The target is a DUF2321 domain-containing protein from Halobacteria, or possibly one domain of it.

Target sequence: MGQYDTMQVCLNGHQITDRYETSPEHRQNFCEKCGAETITQCQECGAKIRGNYDVDGVVAVGSSTEVPDYCHECGEPYPWTE

Starting antibody Fv, numbered sequentially along each chain: VH: QVQLVQSGAEVKKPGSSVKVSCKASGGTFSGDWFSWVRQAPGQGLEWMGWILPSSGNTNYAQKFQGRVIITADESSNTAYMELNSLKSEDTAVYYCAKKVLIEGEGRRGPRRAGLGIWGQGTMVTVSS VL: DIVLTQTPLSLPVSLGDQASISCRSSQSLLYLYRENRLHWYLQKPGQSPKLLIYKTSNRLSGVPDRFSGSGSGTDFTLKISRVEAEDLGVYFCSQTSFFGRITFGAGTKLELK

Folding the sequences together gives this model.
Amino acid sequence: MGQYDTMQVCLNGHQITDRYETSPEHRQNFCEKCGAETITQCQECGAKIRGNYDVDGVVAVGSSTEVPDYCHECGEPYPWTE
Amino acid sequence: QVQLVQSGAEVKKPGSSVKVSCKASGGTFSGDWFSWVRQAPGQGLEWMGWILPSSGNTNYAQKFQGRVIITADESSNTAYMELNSLKSEDTAVYYCAKKVLIEGEGRRGPRRAGLGIWGQGTMVTVSS
Amino acid sequence: DIVLTQTPLSLPVSLGDQASISCRSSQSLLYLYRENRLHWYLQKPGQSPKLLIYKTSNRLSGVPDRFSGSGSGTDFTLKISRVEAEDLGVYFCSQTSFFGRITFGAGTKLELK
């Protein structure tokens, strides 16, 4: 079984990092692409935004998770979802 | 459609606890929030907190943090609110409530709005 | 927490009057979602609150068109164009902030003169 890391995303939907927990050096308080604030949680229910899915013994060098449009826990749209 | 039926009125002594139930029928229980709102006699509405039954995640208003426990039982489609260390100022009607779903347009999915589905309320009286 | 201030607290009217109720927020309700998350409820004596208007101006299905909501940022208004007897009761404004946190205004009692 694998485990999800947390994704950091700006309010305009730009992915900052999909390894928020395991690669803290990639964190940004403000998006370097657009300057918007960043979040790691669904703003409706507080569930962490799903980042990289890590499976023990599997090396996924260079792969990246797509930014989700909807919270997996409560179903509400993320701020960047129209 | 979705209907919320609450447990009956209760009379409690100061220092005790109360647990109010809210049984949902119709709609989806697991993927939805349940909020608790109370109203003291002649007073306004106070939001106490919510639960998302599928995860057990809760969020409590700061005023009630440490005294309120909101739980849910998916097998019976029932949410619960327990309030501990009761005082006379906890005398109130306690409501459970759910957000109403608004149909999406075009490519949008449904979106939730305000609290549109309410239980009938449970009077809790705290007196010595 | 966001504080909502309603005025007036009591609004005596005659049937057929226009009524206007104000709700002021301690901070802007238009932030992350590009929409003002301000809602209006009516509570009649002995009843649960009923949602009338969601997100400033959207009437819930079944709500008469004599009810209208408006406003932006910190200042919001509910108007009733021609008050009917069934409209009497207490009106609450409410907001939903981050992580689903909710606050209510103190209420405005719409009552006959």

All structures and binding effects here come from computer prediction, not laboratory measurement.

What do heavy-chain W33V/L52R and light-chain Y31H do to the starting design?

Prediction: This candidate binds far more weakly, so the start remains the reference, the best design so far. Heavy-chain W33 (CDR-H1) originally lies against target E44, C45 and C74, and heavy-chain L52 (CDR-H2) against C74. Shrinking one and charging the other may spoil a nonpolar patch, but the candidate cannot be placed reliably on the target, leaving the cause uncertain.

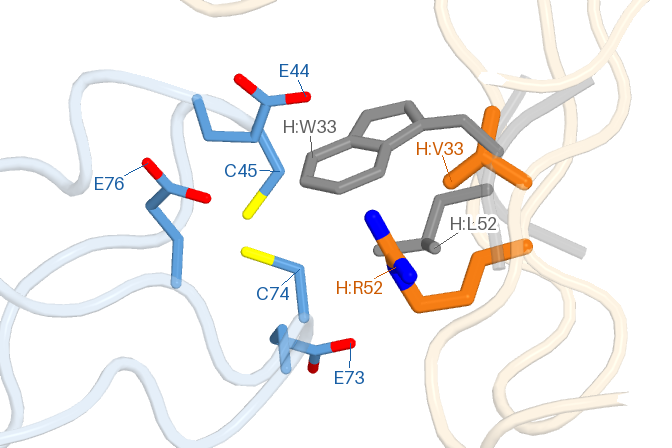
Heavy-chain L52R and W33V near target E44, C45 and C74, with old side chains gray, new ones orange and target residues blue. In every panel, a dashed line is a polar contact in that particular model; only those that persist from model to model count as bonds in the text.

How does heavy-chain G31I/L52H with light-chain L32G fare?

Prediction: It binds much worse. Heavy-chain H52 trades target C74 for a hydrogen bond to the E73 backbone, while position 31 makes no lasting contact. In CDR-L1, glycine gives up leucine's hold on target L11 and Q43, and light-chain F99 also loses Q43. Lost nonpolar contact is a plausible cause, though no mutation is isolated.

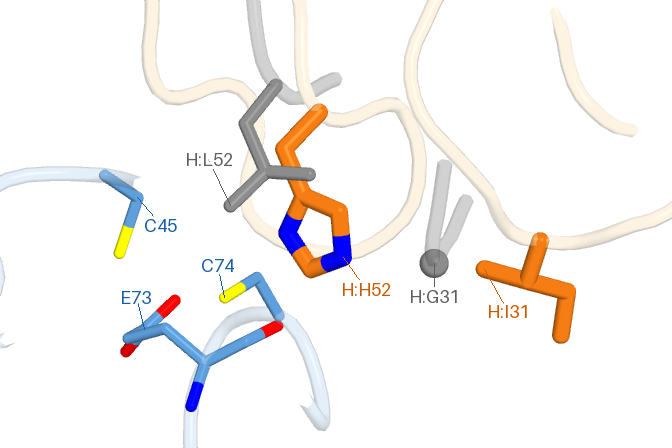
Heavy-chain L52H and G31I with target C45, E73 and C74.

What happens with heavy-chain N57R, in CDR-H2?

Prediction: The mutation is helpful, and this candidate becomes the reference. Asparagine only grazes target E73. Arginine forms a salt bridge with it and rests against target C45 and A47, probably benefiting from both its positive tip and its long stem.

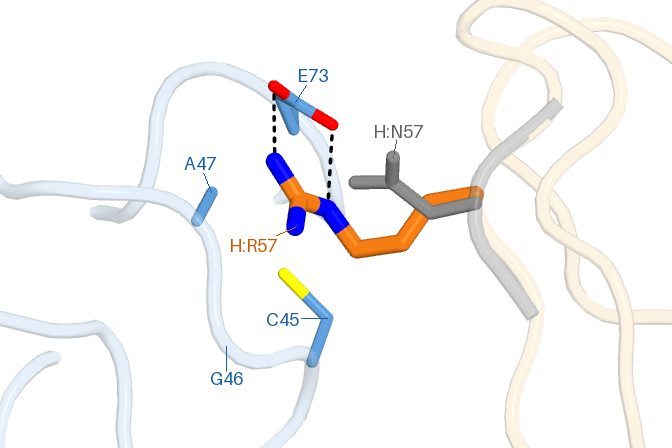
Heavy-chain N57R with target C45, A47 and E73.

What follows from heavy-chain R112S plus light-chain Y31Q/F99W?

Prediction: Binding is far weaker. In CDR-H3, serine hydrogen-bonds to target E76 but loses arginine's salt bridge there and its bond to the C74 backbone. Light-chain Q31 drops tyrosine's hydrogen bonds to target Q43 and E44. Light-chain W99 (CDR-L3) preserves phenylalanine's contacts, so suspicion falls mainly on the other mutations.

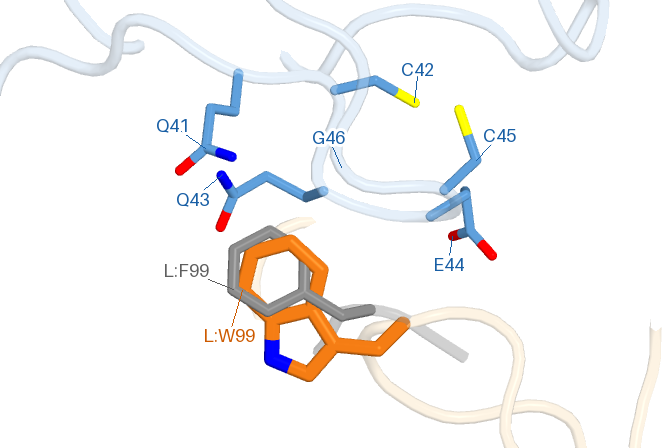
Light-chain F99W with target Q41, Q43 and G46.

Does heavy-chain L52I make a difference?

Prediction: It is harmful. Leucine touches target C45 and C74, whereas isoleucine touches C45 and E73, and nearby heavy-chain R57 loses its fit against C45 and A47. These side chains are equal in size and both nonpolar, so shape seems to matter.

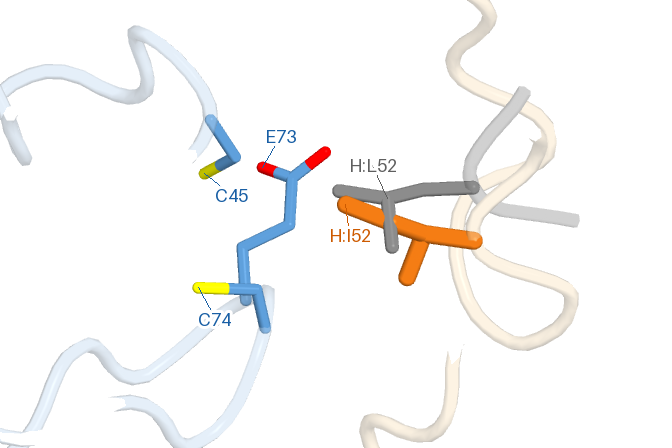
Heavy-chain L52I with target C45, E73 and C74.

How about heavy-chain L52Q together with light-chain R34S/F98N?

Prediction: The candidate binds far worse. Heavy-chain Q52 leaves the target cysteines to hydrogen-bond with E73. Light-chain S34 bonds to target Q43 in place of the T81 backbone, and light-chain N98 only brushes Q43, which phenylalanine covered. The antibody shifts position, suggesting that the new polar contacts cannot replace the nonpolar fit.

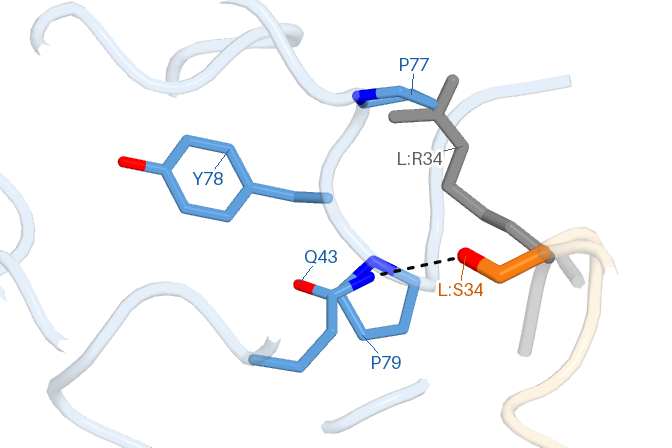
Light-chain R34S with target Q43 and P79, the old binder overlaid on the new pose.

What does heavy-chain G109P do in CDR-H3?

Prediction: It is harmless, with no clear gain, and is not kept. Proline meets target Y70 and P77, where glycine had no consistent contact. Extra contact does not automatically improve a design.

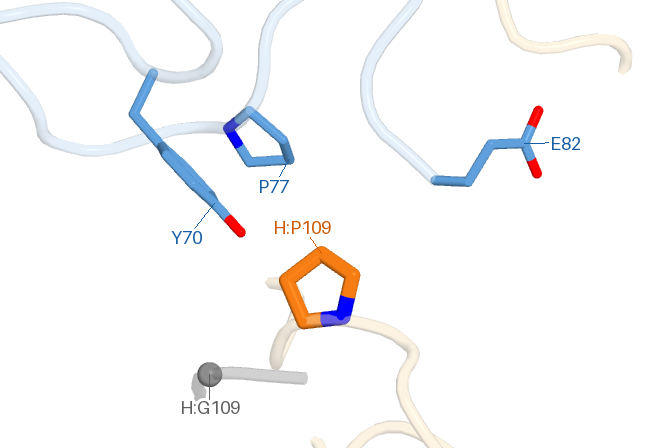
Heavy-chain G109P with target Y70 and P77.

What is the effect of heavy-chain R57Q?

Prediction: The antibody binds more weakly. Glutamine hydrogen-bonds to the target C45 backbone but gives up the E73 salt bridge and the fit against C45 and A47. Like the original asparagine, it is neutral and shorter than arginine, which suggests that charge, reach or both count.

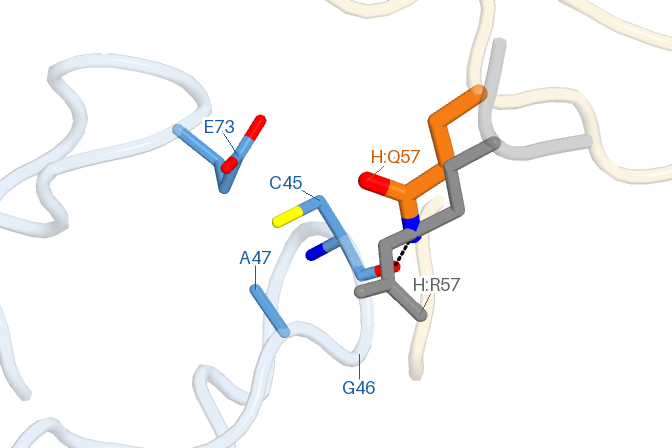
Heavy-chain R57Q with target C45, A47 and E73.

Where does heavy-chain R112I with light-chain R34K/F99A lead?

Prediction: The combination is harmful. Heavy-chain I112 still touches target E76 but cannot form a salt bridge or side-chain hydrogen bond. Light-chain K34 bonds to the backbone of target P79 instead of T81. Light-chain A99 retains the backbone bond to target Q43 but no longer covers Q43 and G46. Heavy-chain R57 also loses its salt bridge, so several losses may contribute.

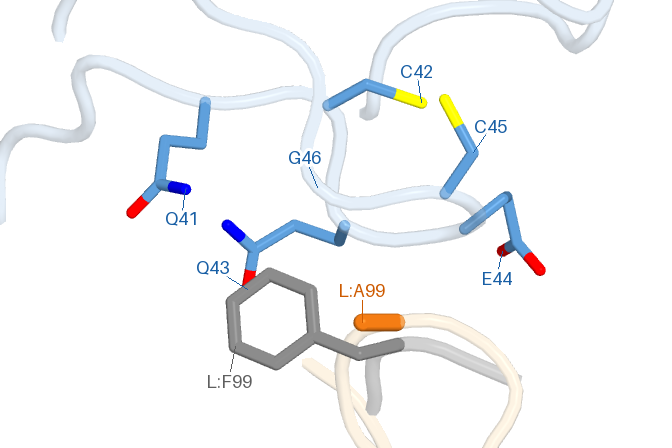
Light-chain F99A with target Q43, C45 and G46.

What does light-chain F99S do alone?

Prediction: It binds much more weakly. Serine just skims target C45 and G46, and the backbone hydrogen bond to Q43 disappears. The pose moves, and light-chain Y31 loses its bonds to target Q43 and E44. A small polar side chain seems unable to keep CDR-L3 seated here.

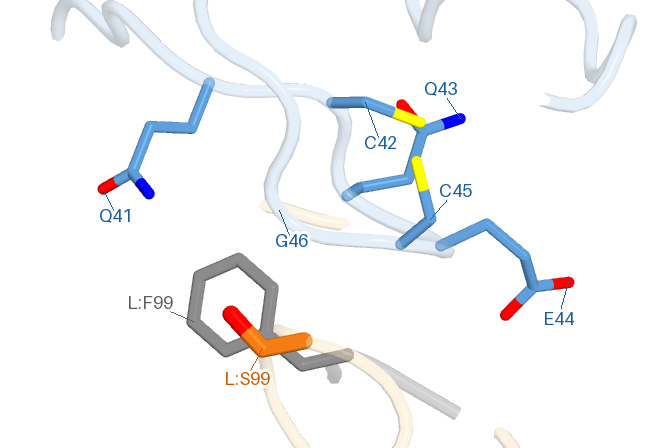
Light-chain F99S with target Q43, C45 and G46.

How does light-chain Y33K, in CDR-L1, compare?

Prediction: Binding is about the same, and the reference stays. Tyrosine leans on target L11, while lysine finds no regular partner, so that contact appears dispensable.

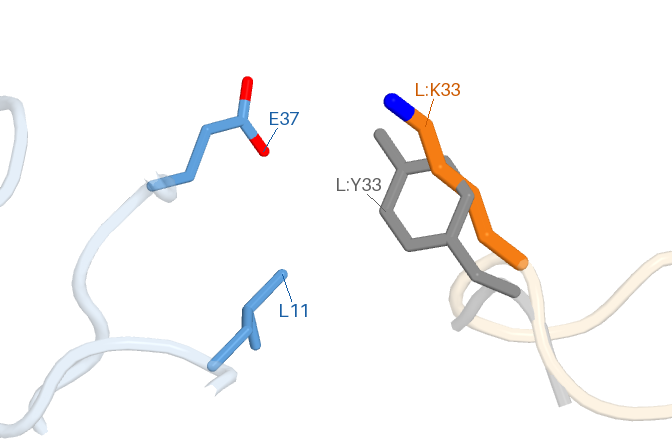
Light-chain Y33K with target L11 and E37.

What comes of heavy-chain K99N/R108K and light-chain R34L?

Prediction: Together they are very harmful. In CDR-H3, N99 loses a marginal contact with target E76, and K108 lies against Y70 where arginine bonded to the E82 backbone. Light-chain L34 cannot make arginine's bond to the target T81 backbone, and heavy-chain L52 comes off both cysteines. Losing these backbone bonds may matter, but the effects cannot be separated.

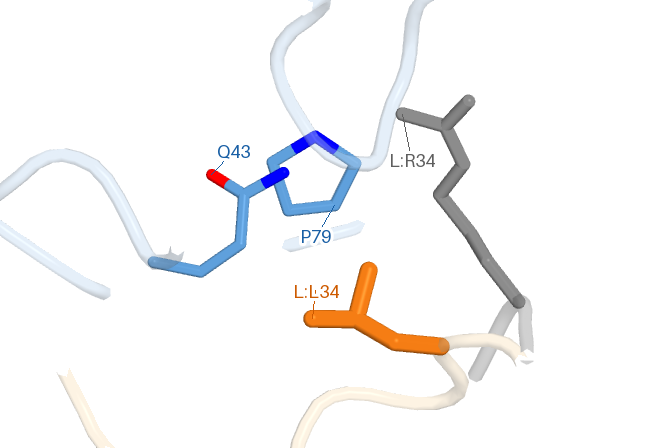
Light-chain R34L with target Q43 and P79, the old binder overlaid on the new pose.

What about light-chain F99L?

Prediction: The mutation is harmless but is not adopted. Leucine lacks the ring's close fit to target Q43 and G46, yet keeps the backbone bond to Q43. Set beside serine, this suggests that a sizeable nonpolar side chain is enough, aromatic or not.

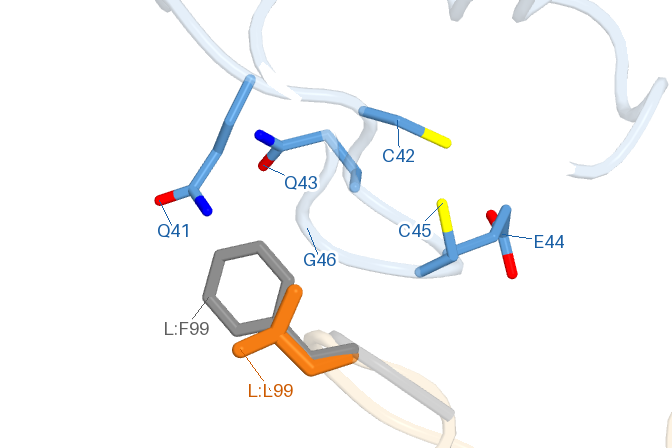
Light-chain F99L with target Q43 and G46.

How does light-chain F98I/F99Y/I102V, all in CDR-L3, perform?

Prediction: It binds more tightly and becomes the reference. Light-chain I98 keeps the contact with target Q43, and position 102 stays off the target. Light-chain Y99 preserves phenylalanine's contacts and adds a hydrogen bond and close fit to target Q41. Tyrosine's hydroxyl is an attractive explanation, but the gain belongs to the whole set.

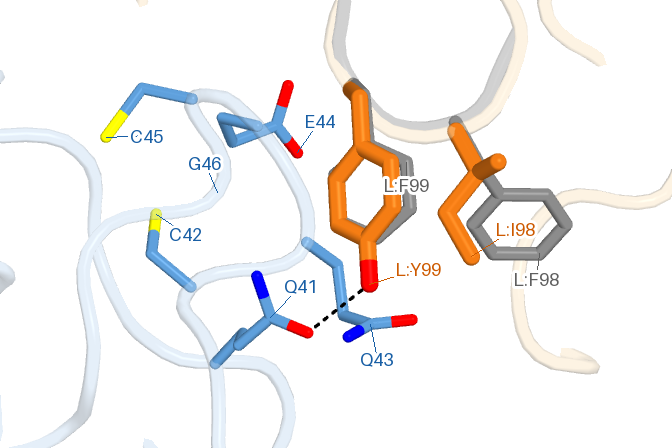
Light-chain F99Y and F98I with target Q41, Q43 and G46.

What does heavy-chain F29S/G31R/W33L do to CDR-H1?

Prediction: Binding hardly changes, and the reference stands. Heavy-chain positions 29 and 31 have no stable target contact before or after. Heavy-chain L33 keeps target E44 but loses C45 and C74. A new salt bridge from heavy-chain K99 to E44 may compensate.

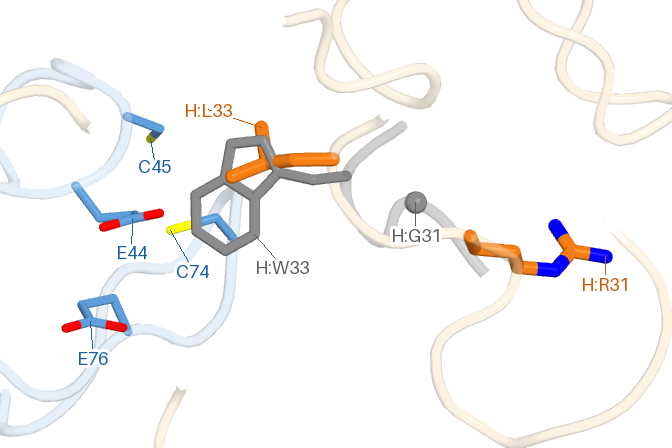
Heavy-chain W33L and G31R with target E44, C45 and C74.

And heavy-chain W33L by itself?

Prediction: It is harmless, though not carried forward. Leucine touches target E44 and C45 without reaching C74. Heavy-chain K99 again pairs with E44, while light-chain Y31 loses its hydrogen bond there. Tryptophan thus seems replaceable by a smaller nonpolar residue.

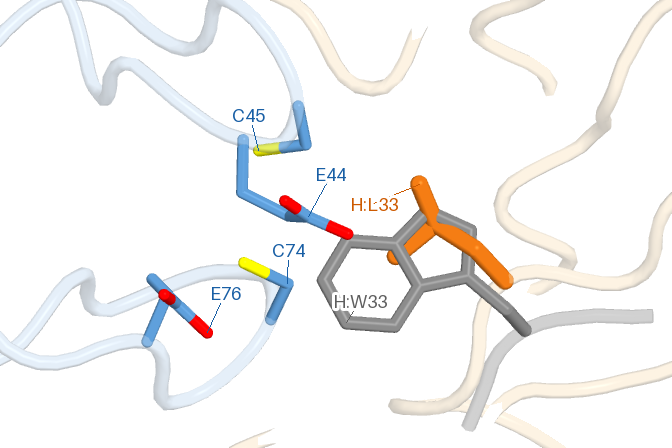
Heavy-chain W33L with target E44, C45 and C74.

How does heavy-chain G109P behave in the current reference?

Prediction: It binds about equally well and is set aside. Glycine's backbone now hydrogen-bonds to target Y70, and proline replaces that bond with side-chain contact, apparently an even exchange.

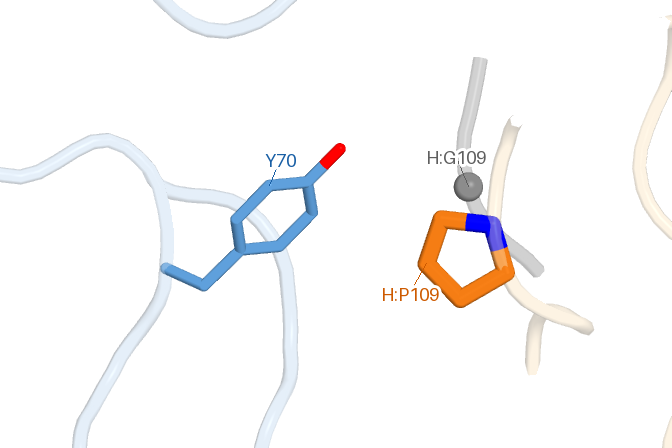
Heavy-chain G109P with target Y70.

What does heavy-chain G31R do on its own?

Prediction: It is neutral, and glycine stays. Glycine makes no persistent contact and arginine only grazes target C74, so the added charge seems to find no partner.

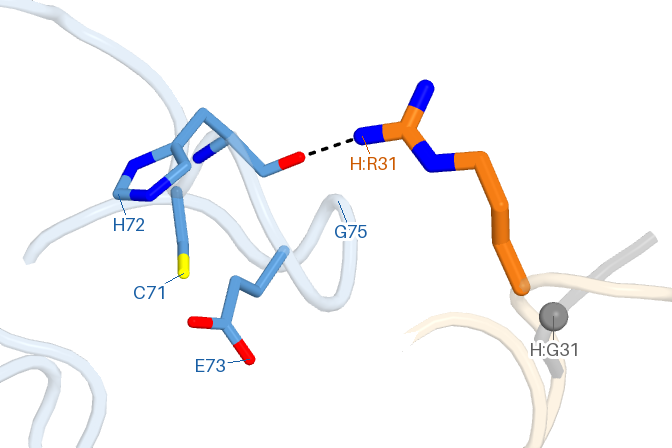
Heavy-chain G31R near target H72, E73 and G75.

The best design overall carries heavy-chain N57R and light-chain F98I/F99Y/I102V. It is predicted to bind far better than the start, with a confidently modelled interface.

Final sequence: VH: QVQLVQSGAEVKKPGSSVKVSCKASGGTFSGDWFSWVRQAPGQGLEWMGWILPSSGRTNYAQKFQGRVIITADESSNTAYMELNSLKSEDTAVYYCAKKVLIEGEGRRGPRRAGLGIWGQGTMVTVSS VL: DIVLTQTPLSLPVSLGDQASISCRSSQSLLYLYRENRLHWYLQKPGQSPKLLIYKTSNRLSGVPDRFSGSGSGTDFTLKISRVEAEDLGVYFCSQTSIYGRVTFGAGTKLELK

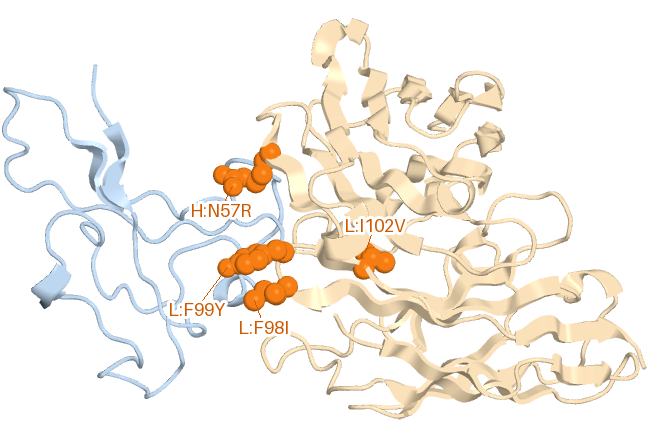
The final complex, with the target pale blue, the binder pale orange and side chains that differ from the start as orange spheres.

The predictions favor positive charges placed against the target's glutamates. Heavy-chain R57 pairs with E73, heavy-chain R112 with E76 and light-chain R37 with E44, although only R57 is tested in isolation. Over target C45 and C74 they favor nonpolar side chains: leucine at heavy-chain 52 and tryptophan or leucine at heavy-chain 33, alongside the untested heavy-chain W50.

Along target Q41 to G46, they favor backbone hydrogen bonds from light-chain 99 and 100, with a sizeable, largely nonpolar residue at 99. Tyrosine there also reaches Q41. The favored design supports this stretch with light-chain Y31 as a hydrogen-bonding partner and nonpolar light-chain L32 and I98.

The clearest things to avoid are serine at light-chain 99, a shorter neutral residue at heavy-chain 57 and isoleucine at heavy-chain 52. Polar residues at heavy-chain 52 and replacements for heavy-chain R112 or light-chain Y31 and R34 also accompany weaker predicted binding, but only in combinations. Heavy-chain 31 and 109 and light-chain 33 tolerate the mutations tried on them singly, without a predicted gain.